A binder for this HTH arsR-type domain-containing protein faces a surface of mixed chemistry. Aliphatic side chains, small polar groups and charged residues lie close together across helices and strands, so covering the nonpolar parts risks burying polar groups without partners.

The target sequence is: MSRPLYQLKAEFFKTLGHPARIRVLELLSQREHAVAEMLPEVGIEATNLSQHLALLRRAGLVATRKEGSNVYYSLTSPQVAELLAVARAILTGVLSGQVELLEDLRTAASSVVATGQATDMPDSASGGH

The starting design, a 63-residue minibinder, is: QRRGGPFSEEEFAAALSELAPEYRRLKAERGSVSMEEFEALARSVTDDEEDIAGFIDFWAIEQ

A model of the two together, with the target as the first chain:
């Protein structure tokens, strides 16, 4: 029986929800990679990389081919690369907003500090209203 | 020890942590371990083809 799409989406995002798996997908968005080639780029232990690749393969996000003693990985769909680009755009917006909020709080803290005659102006909000 | 698959994430990690030292010992003794030899070792741990493919990834990294 088919499951509701929102549950499948949740599982899909859980599969993406690890830094190593994101890094693998980023590398594969550029081109096909041998497994051994990915190891230094992801920067984790070999056993952990194997585990993450297995999860991505079972989720249908990556495919393999064997060539001699090498195993090569590629994305199953270019839409995975598009999804990562969208995620980057969203995060850029979120992080930009956080920088703006922190600047607003720092400005408010500086106003309070000026009236309180602070002798030090640390970057952290030390004199908040 | 043979286990029915597919492994959970934790079971796969545990199985690989047992398999990796055995592979490294064999490699040190023999100089190399072919994909076919390693696959036989992996099949002693599981009969699930997806788990075996994941163990082959480890072999491809470590060879």
């Amino acid at each position: 029986m088919s499951r509701p799409l929102y549950q499948l989406k949740a599982e899909f995002f859980k599969t993406l929800g690890h830094p190593a798996r994101i890094r693998v997908l980023e590398l594969l968005s550029q081109r096909e990679h041998a497994v051994a080639e990915m190891l230094p780029e992801v920067g984790i232990e070999a056993t952990n990389l194997s585990q993450h690749l297995a999860l991505l393969r079972r989720a249908g996000l990556v495919a393999t081919r064997k060539e001699g003693s090498n195993v090569y990985y590629s994305l199953t769909s270019p839409q995975v690369a598009e999804l990562l680009a969208v995620a980057r755009a969203i995060l850029t917006g979120v992080l930009s907003g956080q920088v703006e909020l922190l600047e607003d709080l720092r400005t408010a803290a500086s106003s309070v500090v000026a009236t309180g005659q602070a002798t030090d102006m640390p970057d952290s909000a030390s004199g908040g209203h | 020890q043979r286990r029915g698959g597919p492994f959970s994430e934790e079971e796969f990690a545990a199985a690989l942590s047992e398999l990796a030292p055995e592979y490294r010992r064999l490699k040190a003794e023999r100089g190399s371990v072919s994909m076919e030899e390693f696959e036989a070792l992996a099949r002693s741990v599981t009969d699930d083809e997806e788990d075996i493919a994941g163990f082959i990834d480890f072999w491809a990294i470590e060879q």

All structures and binding outcomes here are computed, reflecting how good an interface is predicted to be, and none has been checked by experiment.

With methionine in place of Ile61, in helix 3, the binder's predicted hold on the target tightens. Isoleucine rests against the target's Val35, Leu39, Ala46 and Leu49; methionine keeps these and reaches Ser50, suggesting that a flexible, unbranched chain fits the patch better. The backbone hydrogen bond to target Ser50 also passes from binder Phe58 to Gly54. The mutation is kept.

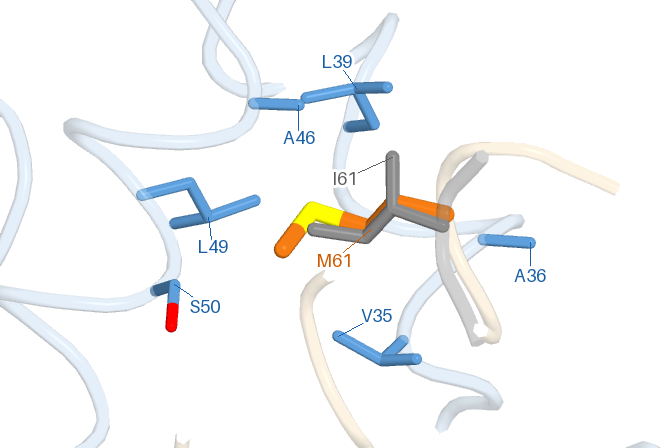
Methionine (orange) in place of Ile61 (gray), with target residues in blue, including Val35, Leu39, Ala46, Leu49 and Ser50. Each close-up shows one of several predicted models, with close polar atoms joined by dashes; the description keeps to bonds found in a majority of the models.

In silico, phenylalanine in place of Leu16 should not appreciably alter affinity. Either side chain lies against target Thr47 from helix 1, and new contacts made by the binder's N-terminal loop bring no evident benefit. Leucine stays.

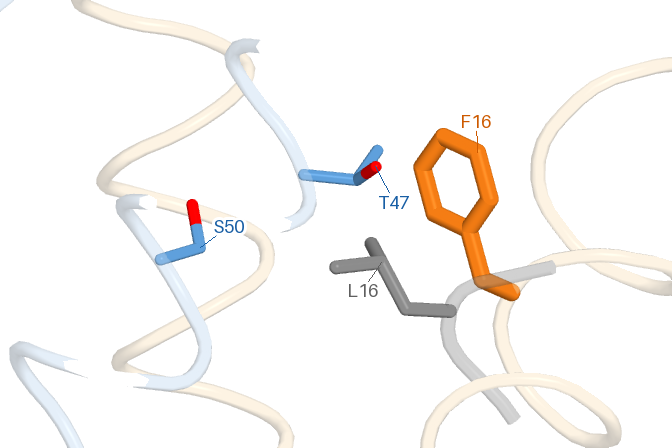
Phenylalanine in place of Leu16, beside target Thr47 and Ser50.

For lysine in place of Arg24, the model expects binding to stay about level. This helix 1 position keeps its positive charge, and neither residue touches the target consistently at this stage. Arginine is retained.

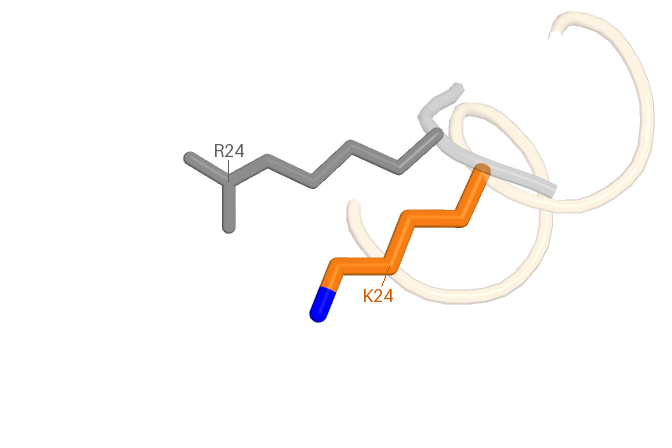
Lysine in place of Arg24, with the old binder overlaid on the new pose and no target residue nearby.

With tryptophan in place of Asp57, the modelled hold loosens greatly. From helix 3, the aspartate forms a salt bridge with target Arg57 and a hydrogen bond with target Tyr73. A bulky, neutral indole probably cannot replace these interactions, and the mutant, which cannot be placed reliably on the target, is dropped.

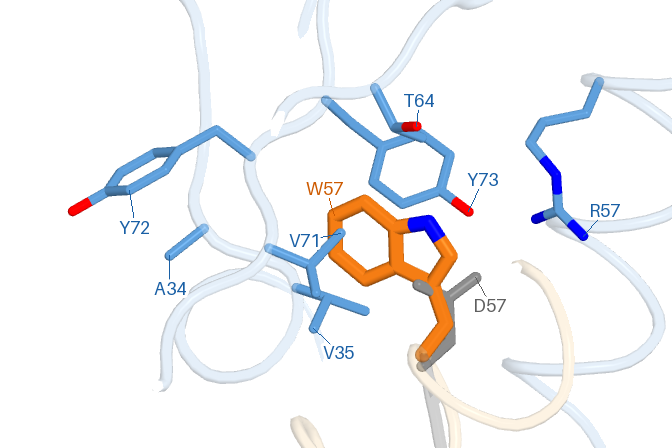
Tryptophan in place of Asp57, overlaid on the earlier pose near target Val35, Arg57, Val71 and Tyr73.

Glutamine in place of Phe58, also in helix 3, should leave computed affinity much the same. The ring covers the target's Ala46 and Thr47, whereas the amide hydrogen-bonds to its Ser50 and the backbone of Ala46. Polar bonds appear to make up for lost packing, and phenylalanine stays.

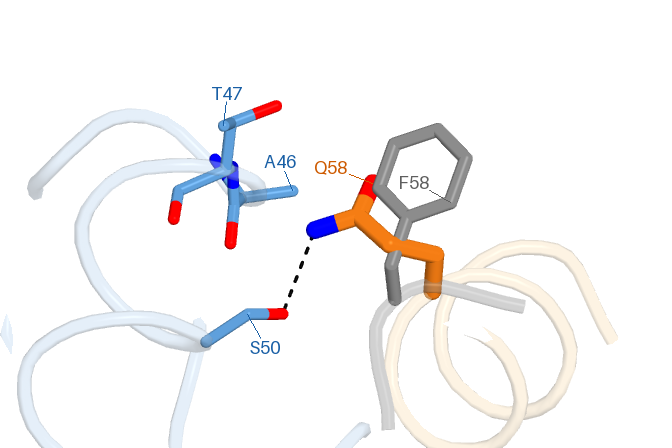
Glutamine in place of Phe58, with target Ala46, Thr47 and Ser50.

For leucine in place of Met61, the model expects binding to fall sharply. Methionine spans the target patch from Val35 to Ser50, but the leucine mutant has no dependable binding mode. Since leucine, isoleucine and methionine are all hydrophobic and similar in size, shape is the likely distinction. Methionine remains.

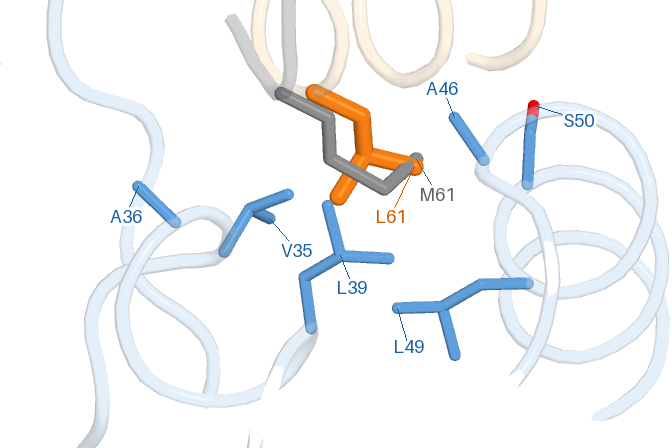
Leucine in place of Met61, among target Val35, Leu39, Ala46 and Leu49.

With glutamine in place of Ser17, the predicted hold tightens. Serine, in helix 1, has no lasting contact, and the longer glutamine only grazes target Gln51, so the contacts do little to explain the gain. The mutation is carried forward.

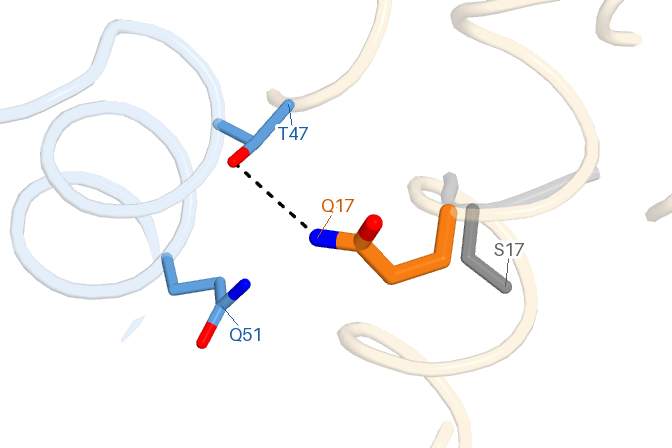
Glutamine in place of Ser17, near target Thr47 and Gln51.

In silico, leucine in place of Glu9 should raise affinity. Near the start of helix 1, glutamate leans on target Leu55 alone, while leucine also meets Ala54 and Arg58, plausibly a better match for the nonpolar parts of that helix. Binder Glu50 gains a salt bridge with target Arg58 as well. This becomes the best design so far.

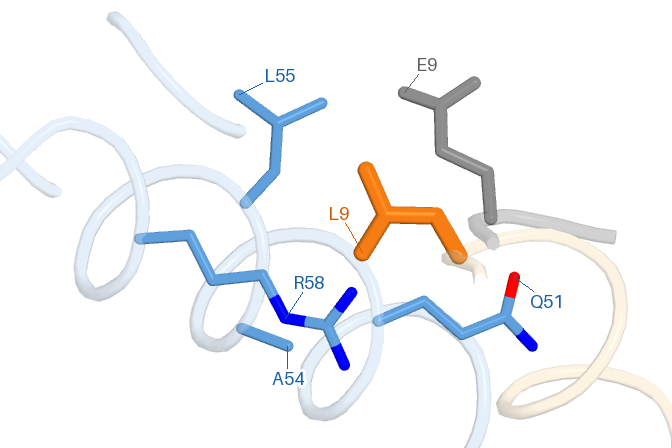
Leucine in place of Glu9, with target Gln51, Ala54, Leu55 and Arg58.

For leucine in place of Ala53, binding is expected to fall. The helix 3 alanine just brushes target Arg57. Leucine reaches target Thr64, but binder Leu9 loses target Ala54, as though the extra bulk shifts the binder. Alanine is kept.

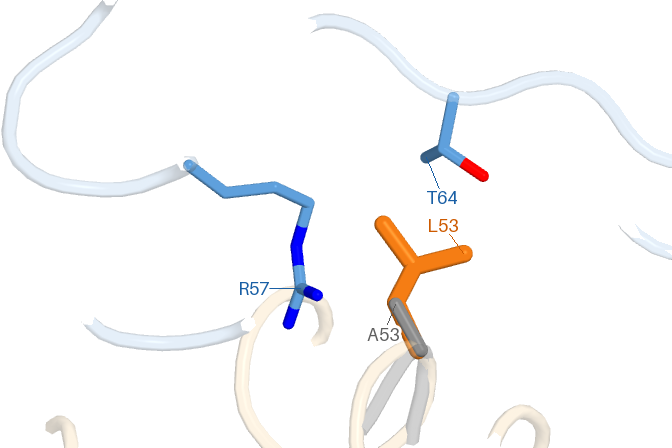
Leucine in place of Ala53, beside target Arg57 and Thr64.

With glycine in place of Ala13, the computed hold is essentially unchanged. Removing this helix 1 methyl group reduces packing against target Gln51 to a faint touch, apparently at little cost. The best design so far keeps alanine.

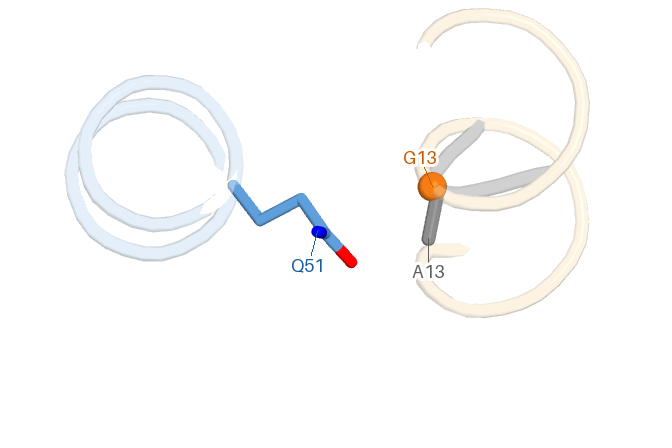
Glycine in place of Ala13, next to target Gln51.

Leucine in place of Ala60 should lower predicted affinity. Alanine, late in helix 3, skims the target's Val35, Ala36, Ser69 and Val71, and leucine presses on its Val35, Asn70 and Val71. Elsewhere, binder Leu9 leaves target Ala54 and Leu55, and binder Phe7 loses its backbone hydrogen bond to target Arg58. Local packing seems to come at the expense of distant contacts, and the mutant is set aside.

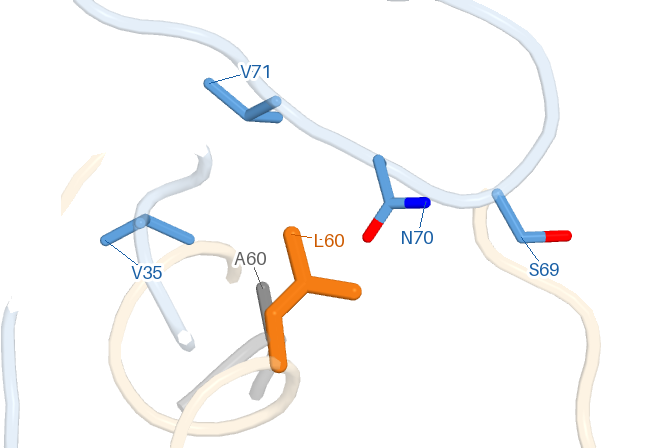
Leucine in place of Ala60, with target Val35, Ser69, Asn70 and Val71.

For arginine in place of Met35, the model expects binding to fall steeply. From helix 2, methionine lies against the target's Lys66 and Ser69, while the mutant yields no trustworthy complex. A positive charge near that lysine may be unfavorable. Methionine stays.

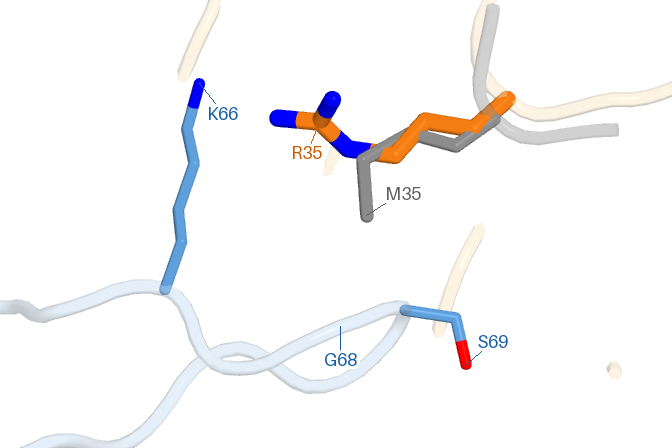
Arginine in place of Met35, near target Lys66, Gly68 and Ser69.

With methionine in place of Phe7 and glycine in place of Ala13, the predicted hold tightens. Binder residue 7, in the N-terminal loop, keeps its backbone hydrogen bond to target Arg58, and Gly13 again has only faint contact with target Gln51. Glycine alone is neutral, which points to methionine or the pairing, though the contacts offer no reason. Both mutations are kept.

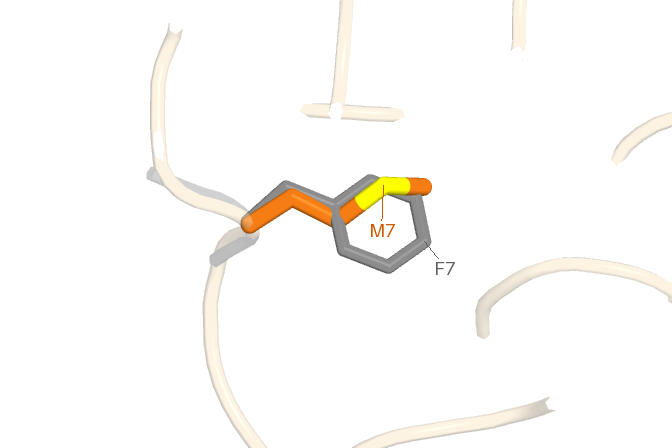
Methionine in place of Phe7, with no target residue close enough to draw.

In silico, glutamine in place of Glu50 and phenylalanine in place of Glu62, both in helix 3, should lower affinity. Gln50 hydrogen-bonds to target Arg57 but gives up the salt bridges to it and Arg58. Phe62 removes a negative charge near target Glu45 and contacts target Ala46, while binder Leu9 slides to target Thr47 and Asn48. Lost charge pairing is a plausible cause, but neither mutation is tested alone. Neither is kept.

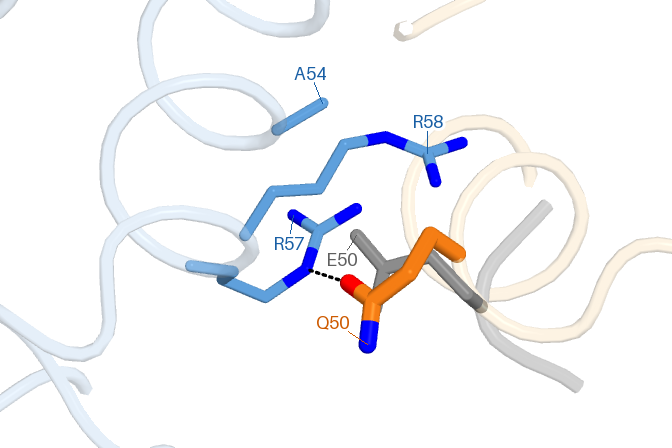
Glutamine in place of Glu50, with target Ala54, Arg57 and Arg58.

For tyrosine in place of Met61, the model expects a large fall in binding. Methionine's fit against the target's aliphatic patch gives way to an uncertain placement of the binder. A rigid ring with a polar tip probably suits this patch poorly, and the mutant is discarded.

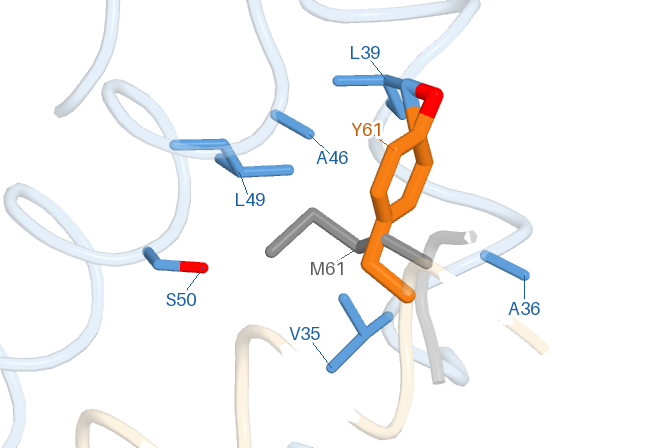
Tyrosine in place of Met61, among target Val35, Leu39, Ala46 and Leu49.

With arginine in place of Ala40, the modelled hold is about the same. Neither residue at this helix 2 position makes a persistent contact with the target, and alanine stays.

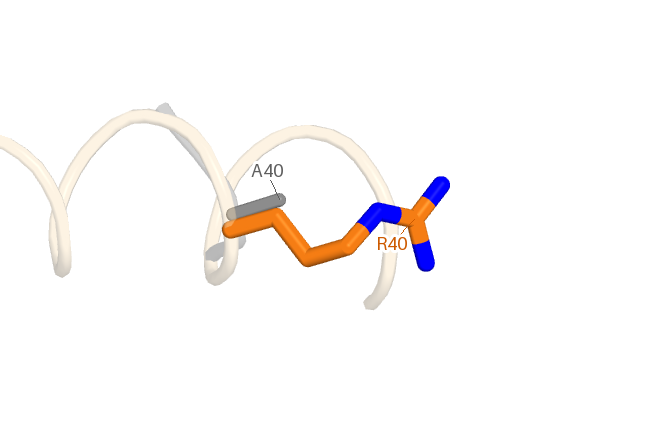
Arginine in place of Ala40, with no target residue in range.

Glutamine in place of Phe12 should lower computed affinity greatly. The helix 1 ring lies across the target's Ser50 and Gln51, which glutamine hardly reaches. Binder Gln17 also loses a hydrogen bond to target Thr47, and binder Arg24 a salt bridge to target Glu45. The broad ring may help seat the whole helix, and it is retained.

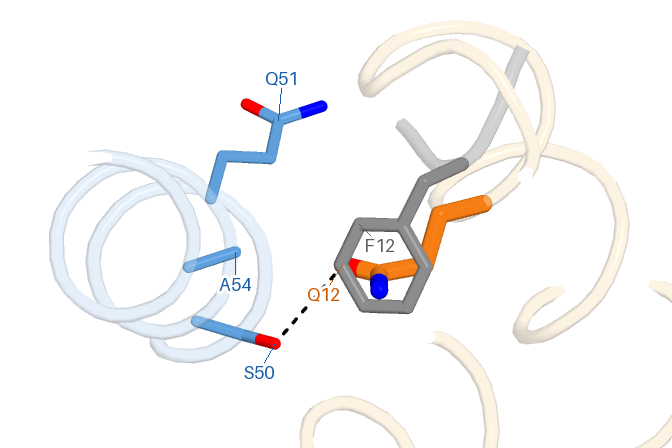
Glutamine in place of Phe12, beside target Ser50, Gln51 and Ala54.

For glutamine in place of Leu9 and arginine in place of Met35, binding is expected to fall. Gln9 still meets target Leu55 and hydrogen-bonds to the target's Arg58 and Gln51 backbone, but no longer covers its Ala54. Arg35 loses methionine's contact with target Ser69, and binder Glu50 its salt bridge with target Arg58. Arginine alone is very costly in an earlier design, so glutamine's share is unclear. Both are dropped.

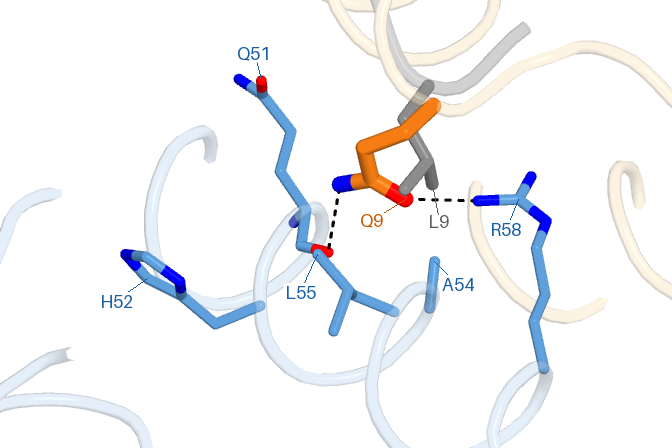
Glutamine in place of Leu9, with target Gln51, Ala54, Leu55 and Arg58.

With tyrosine in place of Leu16, the predicted hold loosens greatly. Leucine rests on target Thr47, whereas tyrosine finds no stable partner, and binder Leu9 and Phe12 both lose some packing. Because phenylalanine is tolerated here in an earlier design, the added hydroxyl is the likelier problem than ring size. Leucine stays.

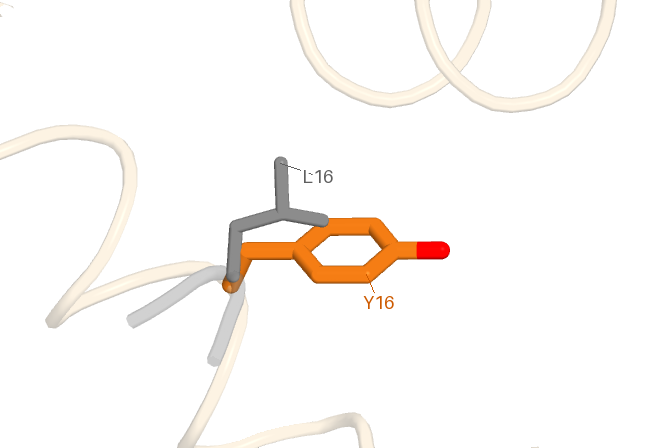
Tyrosine in place of Leu16, with the old binder overlaid on the new pose and no target residue nearby.

The best design overall carries Met7, Leu9, Gly13, Gln17 and Met61. Its interface is modelled with confidence, and it is predicted to bind far better than the starting design.

Its sequence is: QRRGGPMSLEEFGAALQELAPEYRRLKAERGSVSMEEFEALARSVTDDEEDIAGFIDFWAMEQ

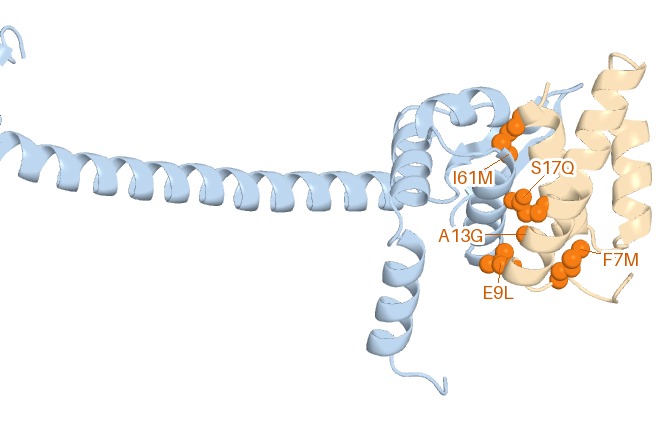
The final complex, with the target pale blue, the binder pale orange and side chains that differ from the start as orange spheres.

Against this target, the predictions favor well-fitted hydrophobic side chains combined with acidic partners for the arginines. On the patch formed by the target's Val35, Leu39, Ala46 and Leu49, binder position 61 does best with methionine, less well with isoleucine and very poorly with leucine or tyrosine. Along the target helix from Thr47 to Arg58, the favored binder residues are Leu9, the aromatic Phe12 and a nonpolar residue at 16. Binder Glu50, Asp51 and Asp57 supply carboxylates to the target's Arg57 and Arg58, and binder Met35 offers an uncharged contact to target Ser69. The binder's Gln17, and Met7 paired with Gly13, are also favored, for less obvious reasons.

In the binder, the predictions argue against trading Asp57 for a bulky neutral residue, enlarging Ala53 or Ala60 to leucine, and placing arginine at 35, glutamine at 12 or tyrosine at 16. A new local contact can coincide with weaker predicted binding when established contacts slip elsewhere, so each mutation is best judged across the whole interface.